# A nanobody against an Enterococcus SnoaL-like protein

One glutamate on the target is touched by all three binding loops, or CDRs, of our starting nanobody. It sits on a strand of a SnoaL-like domain-containing protein from Enterococcus.

Target: MIEKERARRIADEVVTYFLSHDCTDITSQMTFKEVGFTAKVCGPCPERPADLEHFIDMLNTPRDITLENYYVELLGGHQTIHEEKDYYLLGLMIDEATIVFEDDFLTVHLFRKTYGQGN

Starting nanobody: EVQLQASGGGFVQPGGSLRLSCAASGAVVYVNAMGWFRQAPGKEREFVSAIRTRRGETHYYADSVKGRFTISRDNSKNTVYLQMNSLRAEDTATYYCAWLLYSFTTEGAIYWGQGTQVTVSS

Modelled complex:
């Protein structure tokens, strides 16, 4: 239960990234496996987001398992703005990412490993 | 959609060498891991080698190829190579490149290339 809620918040933050760039035809797919969950968020983006390299850099922040409960509370899905802070927090909670922008279509793949039982 | 192009296969005698390449189409932004799999007739596709680039560069090899194969990546980060030395008959297979998200298995692959045939025969 807690891990599924974290997964939802993580995927929602990527959706927020798309929306913040006026990319409004969005597909979000989450898959839960024993080892963890994957998220794929994709859609047409007529202009390449100007901050895409910064987004990638923030997603490459090393994951920090020790304070995740704290980070999840900061990553609120209904909190409106603060794009750079939310990108950094997102990086702290994921293990792997791949980002593709081709033919005006943005795709973000994320993976988060599951450790132990949902604490 | 991203297309991966694997090339460099061919016929070679035992003990010979080949170099495979895998290039991605278009404007790739960031890939955390790329790798090679192979499939011999009648067998399941198996992991060969991977290079992971998130938080540094790490090279991985299946035990059957360790010491004989070397994976590398060019500075552009959109081409990966597999140098195959000391080839043996059991290395005969179709070789596939893939982008990998979270594991070095077929389940962890998010994009696949078309295969290139490697045949090791005297």
């Amino acid at each position: 239960m807690i891990e599924k809620e974290r997964a939802r918040r993580i995927a929602d933050e990527v959706v927020t990234y798309f929306l913040s760039h006026d990319c409004t035809d969005i597909t979000s797919q989450m898959t839960f496996k024993e080892v963890g969950f994957t998220a794929k968020v994709c859609g047409p983006c007529p202009e390449r987001p100007a901050d895409l390299e910064h987004f990638i850099d923030m997603l490459n922040t090393p994951r920090d398992i020790t304070l995740e409960n704290y980070y999840v509370e900061l990553l609120g899905g209904h909190q409106t703005i603060h794009e750079e802070k939310d990108y950094y927090l997102l990086g702290l909670m994921i293990d792997e990412a791949t980002i593709v922008f081709e033919d005006d279509f943005l795709t973000v793949h994320l993976f988060r490993k599951t450790y132990g039982q949902g604490n | 959609e991203v297309q991966l192009q694997a090339s460099g296969g061919g016929f070679v005698q035992p003990g010979g060498s080949l170099r495979l390449s895998c290039a991605a189409s278009g404007a790739v932004v960031y890939v955390n891991a790329m790798g090679w799999f192979r499939q011999a007739p009648g067998k399941e596709r198996e992991f060969v080698s991977a290079i992971r680039t998130r938080r540094g560069e790490t090279h991985y090899y299946a035990d059957s190829v360790k010491g004989r194969f070397t994976i590398s990546r060019d500075n552009s980060k959109n081409t990966v190579y597999l140098q195959m030395n000391s080839l043996r008959a059991e290395d005969t297979a179709t070789y596939y490149c893939a982008w990998l998200l979270y594991s070095f298995t077929t389940e962890g692959a998010i994009y696949w290339g078309q295969g290139t045939q490697v045949t090791v025969s005297s």

Numbering runs sequentially along each chain, with no antibody scheme, which makes that glutamate target E96. Residues belong to the nanobody unless marked as the target's. Every structure and binding effect here is computed from models, not measured.

## The loops along the target strand

The first trial is Y30K+R54I+R55E+Y111G. In CDR1, Y30 lies against target I56, N60 and A97. In CDR2, R54 and R55 hydrogen-bond to the target backbone, while Y111 in CDR3 bonds to target H109. Is the variant a better binder, a worse one, or equivalent?

Result: a far worse binder, by prediction. No reliable pose emerges, so we cannot assign blame. The starting sequence remains our working design.

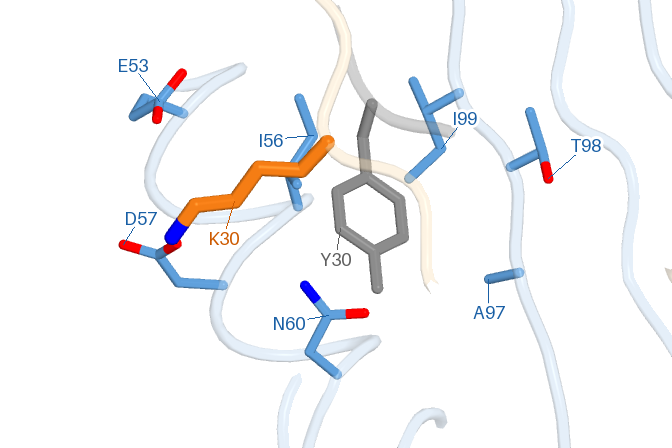
Y30K near target I56, N60 and A97, with the old side chain gray, the new one orange and target residues blue. Only one of the repeated predictions is pictured each time, with dashes for its possible hydrogen bonds; some don't hold up in repeat predictions, and the text doesn't count them.

Now take R54P+L101I+Y102E+Y111F. Besides R54 and Y111, this alters two CDR3 residues: L101, nestled among target T38, E96, A97 and H109 to F111, and Y102, which bonds to target K33. True or false: binding changes very little.

Result: false; predicted binding deteriorates. E102 forms a salt bridge with target K33, but P54 loses steady contact, I101 keeps only target H109 to F111, and F111 of the binder cannot bond to target H109. Together, the losses probably outweigh the bridge.

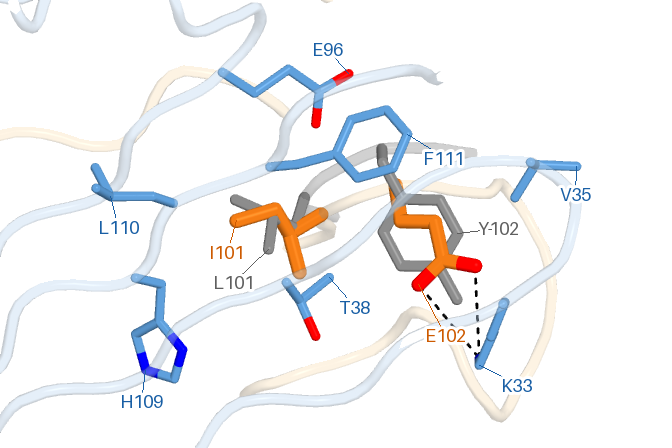
Y102E and L101I near target K33, T38 and F111.

Consider V28T+R55G. V28 in CDR1 has no lasting contact, while R55 bonds to the backbone of target T61 and rests on target P62. Does the pair bind the target better?

Result: yes, predicted binding goes up, and we keep both changes. T28 hydrogen-bonds to target R48, touches target L52 and pairs its backbone with target F101, while G55 only grazes the surface. Threonine's strand-friendly shape and added hydroxyl may explain the gain, though neither change is tested alone.

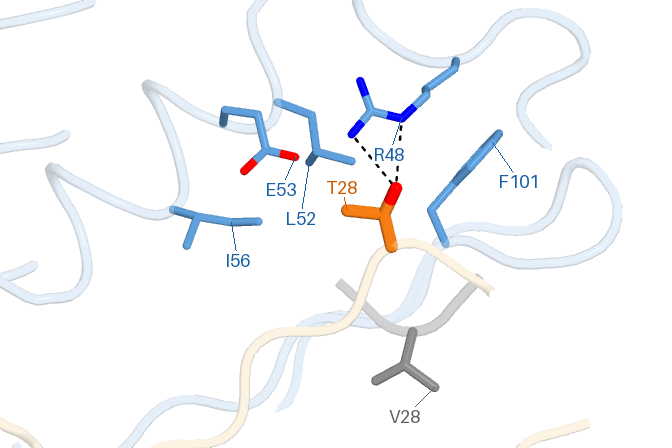
V28T near target R48, L52 and F101.

## CDR1 and CDR2 around target E96

N32S shortens a CDR1 residue that leans on target E96 and A97 and pairs backbones with the latter. Would it outcompete the working design?

Result: yes, the prediction suggests it would, and S32 carries forward. Serine keeps the pairing and adds hydrogen bonds to target E96 and the backbone of target A97. A small hydroxyl side chain seems to suit such close quarters.

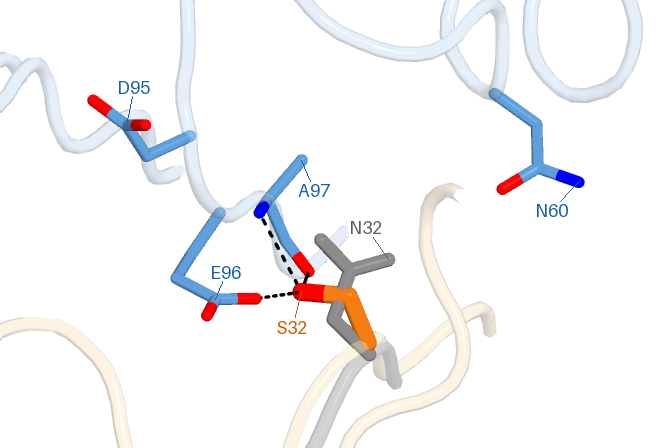
N32S beside target E96 and A97.

Next comes A27W+Y30I+R54H+G55R. A27 touches target E102, Y30 bonds to target N60, and G55 brushes target P62. R54 now donates hydrogen bonds to the backbone of target L59, T61, G91, I94 and D95. What would you expect this to do to binding?

Result: probably weaken it, by prediction. W27 reaches target R48 and R55 settles on target P62, but I30 loses target N60, and H54 retains only the bond to target D95. Histidine may be too short to reach that cluster of carbonyls. We keep the working design.

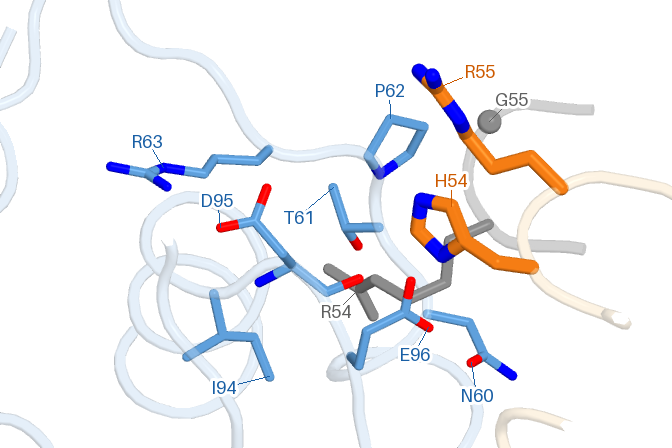
R54H and G55R near target P62, D95 and E96.

G26D+S32L replaces a CDR1 glycine that skims target E102, along with the serine bonded to target E96 and A97. Better, worse or equivalent?

Result: far worse in the model, so neither is kept. D26 still only skims target E102, and L32 rests on target E96 without serine's hydrogen bonds, backbone pairing included. Leucine may crowd the strands apart, though an acid replacing a flexible glycine could also hurt.

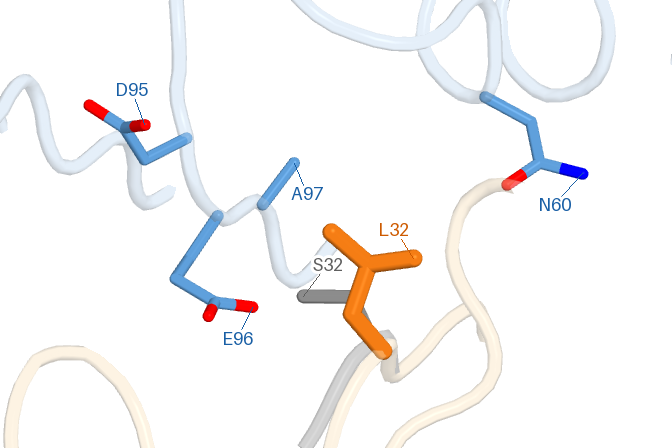
S32L beside target E96 and A97.

Try A33L+R52K+R54K+F104L. A33 in CDR1 hardly reaches target E96, R52 in CDR2 forms a salt bridge with it, R54 holds the carbonyl cluster, and F104 in CDR3 has no stable contact. True or false: binding hardly moves.

Result: false; predicted binding improves, and all four changes join the working design. L33 and K52 lie against target E96, with K52 bonding to the backbone of target D95 and no longer forming the salt bridge. K54 bonds to the backbone of target L59, T61, G91 and I94, while L104 stays clear. Lysine's compact charged tip plausibly suits the carbonyls, but the credit belongs to the set.

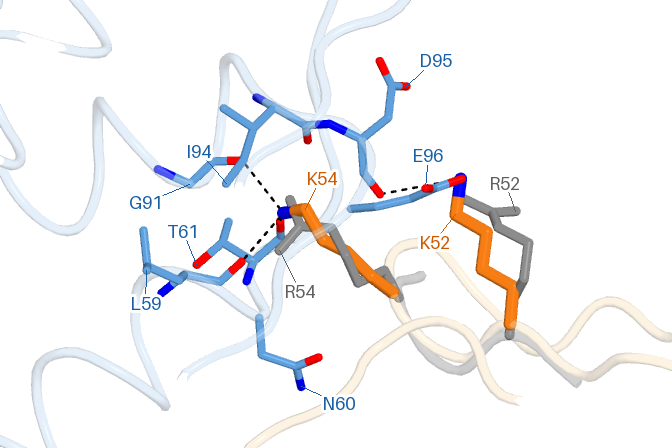
R54K and R52K near target L59, T61, G91, I94, D95 and E96.

## The aromatic residues at 30 and 102

Y30R removes the ring that covers target I56, N60 and A97 and hydrogen-bonds to target N60. Does arginine make a better binder?

Result: no, it is predicted to bind worse and is set aside. R30 gains a salt bridge with target D57 and keeps its backbone pairing with target I99, but leaves target N60 and A97. An exposed ion pair apparently cannot repay the lost ring packing.

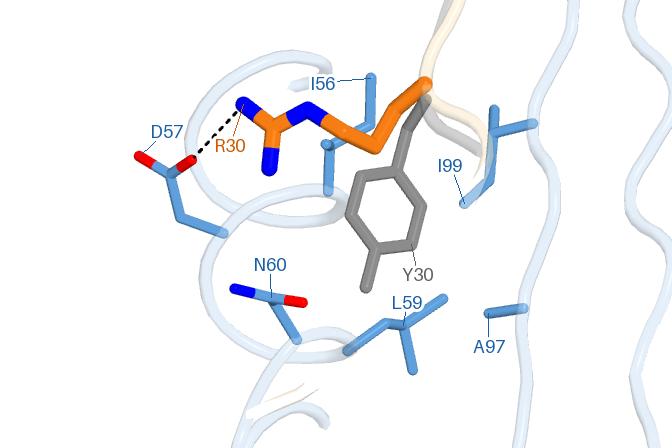
Y30R near target I56, D57 and N60.

Y102D replaces a ring that now rests on target K33, T38 and F111. Would this variant outcompete the working design?

Result: plausibly not; the prediction has them evenly matched, and Y102 stays. D102 forms a salt bridge with target K33 and still touches target T38 and F111. Charge pairing may roughly offset the smaller surface.

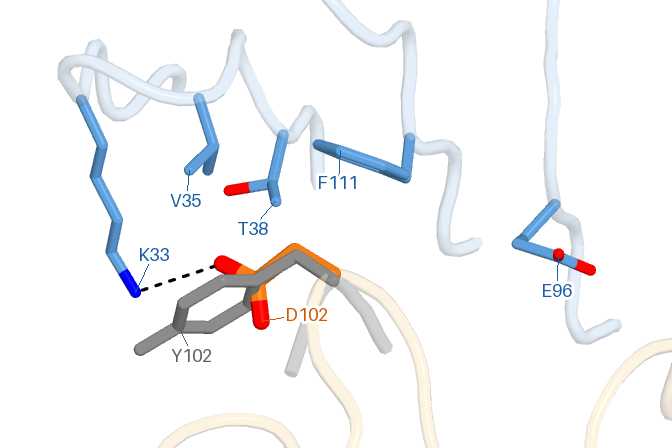
Y102D near target K33, T38 and F111.

Y30F removes only the hydroxyl from the tyrosine bonded to target N60. What, if anything, should happen to binding?

Result: probably nothing, according to the model, so Y30 stays. F30 loses that hydrogen bond but still covers target I56, N60 and A97, and also touches target I99. Set beside arginine, this suggests that the ring matters more than its hydroxyl.

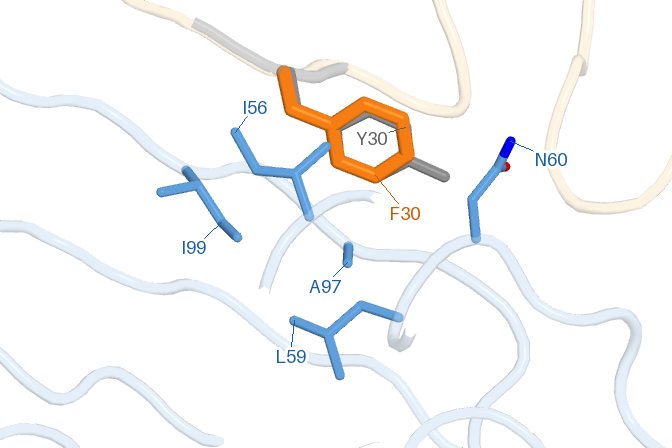
Y30F near target I56, N60, A97 and I99.

Now extend that to Y30F+S32T+G55M+Y102P. S32 bonds to the backbone of target A97, G55 grazes target P62, and Y102 spans target K33, T38 and F111. Better, worse or equivalent?

Result: equivalent by prediction, leaving the working design unchanged. F30 packs as it does alone, T32 preserves serine's bonds, and M55 reaches target P62 and R63. P102 touches only target F111. Either each change is tolerated, or gains and losses cancel.

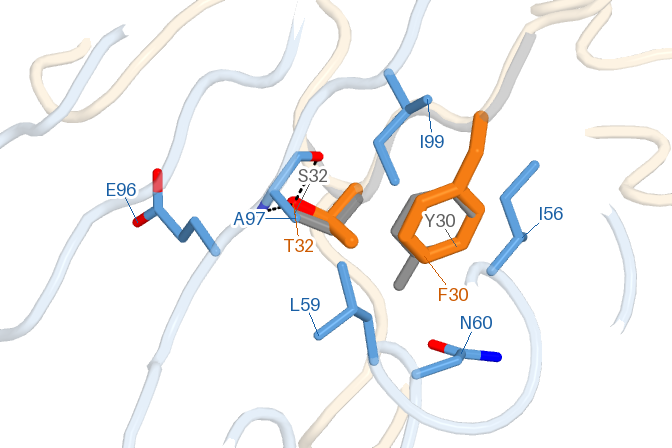
Y30F and S32T near target I56, N60 and A97.

## CDR3 and its neighboring loops

L101P alters the leucine seated among target T38, E96, H109, L110 and F111. True or false: binding changes very little.

Result: false; predicted binding deteriorates sharply, and we retain leucine. P101 makes only glancing contact with target E96 and F111. Proline probably leaves this patch on the target's sheet unfilled, and may also distort the loop.

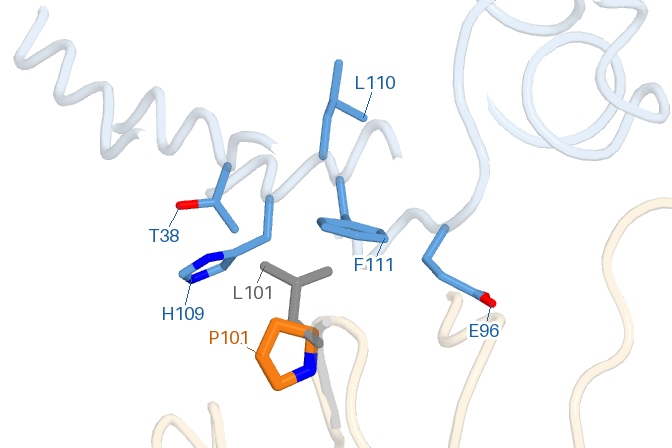
L101P near target T38, E96, H109, L110 and F111.

In Y30Q+L33F+K54F+Y111V, the outgoing residues are the ring on target I56, the leucine on target E96, the lysine among the carbonyls, and a tyrosine now touching target V100. Does this bind better?

Result: no, it is predicted to bind far worse and is dropped. The model finds no dependable pose. Phenylalanine cannot donate lysine's hydrogen bonds and glutamine lacks a ring, so both are suspects, but neither is isolated.

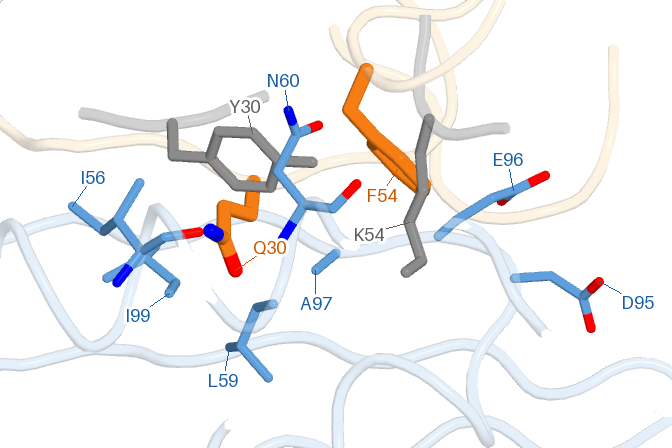
K54F and Y30Q laid onto the earlier design's pose, near target I56, L59, N60 and D95.

Y30S+S32D+Y102R+Y111W again replaces the rings on target I56 and V100, plus the serine bonded to target A97 and the tyrosine beside target K33. Would it outcompete the working design?

Result: no, it is predicted to lose by a wide margin and is not kept. Without a credible pose, we can only infer why. The ring at 30 is gone, D32 would put like charges together near target E96, and R102 would do the same near target K33.

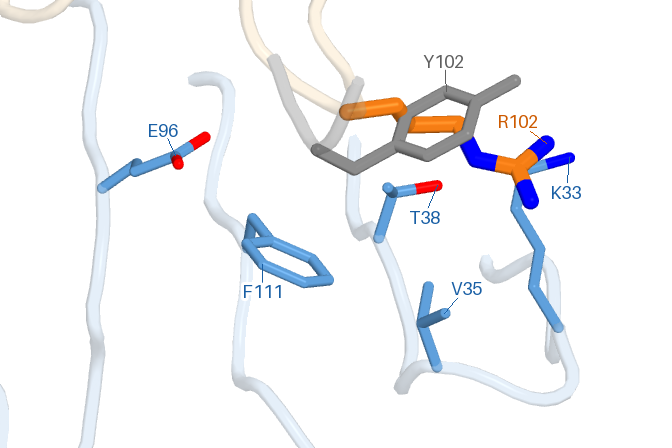
Y102R laid onto the earlier design's pose, near target K33, T38 and F111.

Y30F+Y111I changes the tyrosine bonded to target N60 and the one resting on target V100. What would you expect for binding?

Result: probably no change, by prediction, so the working design stands. F30 keeps the ring packing, while I111 makes no consistent contact. Since Y30F alone is also neutral, Y111 seems to contribute little here.

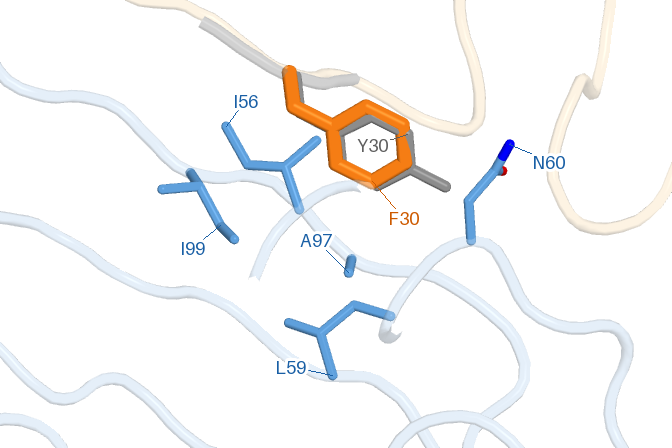
Y30F near target I56, N60, A97 and I99.

## What the target wants

The best design carries V28T+N32S+A33L+R52K+R54K+R55G+F104L. It is predicted to bind far better than the start, with a confidently modelled interface.

Final nanobody: EVQLQASGGGFVQPGGSLRLSCAASGATVYVSLMGWFRQAPGKEREFVSAIKTKGGETHYYADSVKGRFTISRDNSKNTVYLQMNSLRAEDTATYYCAWLLYSLTTEGAIYWGQGTQVTVSS

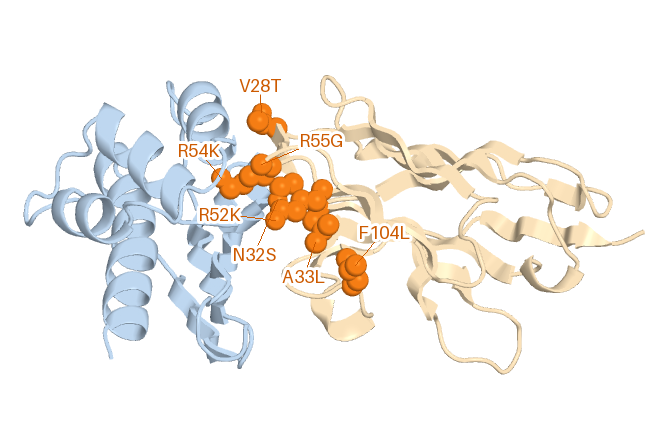
The whole final complex, with the target pale blue, the binder pale orange and side chains that differ from the start as orange spheres.

The predictions favor a CDR1 that pairs backbones with the target strand at A97, I99 and F101. Along that loop, they prefer an aromatic ring at 30 and a small hydroxyl side chain at 32. They also favor leucine at 101 against the target's sheet. Threonine at 28 beside target R48, leucine at 33 and lysine at 52 against target E96, and a long, positive hydrogen-bond donor at 54 are all supported, though only in combination with other changes.

Positions 55, 102 and 111 look more forgiving. The predictions argue against proline at 101 and against trading the ring at 30 for a salt bridge. Less directly, they discourage bulk or negative charge at 32, and any residue at 54 that cannot reach and bond to the target's cluster of carbonyls.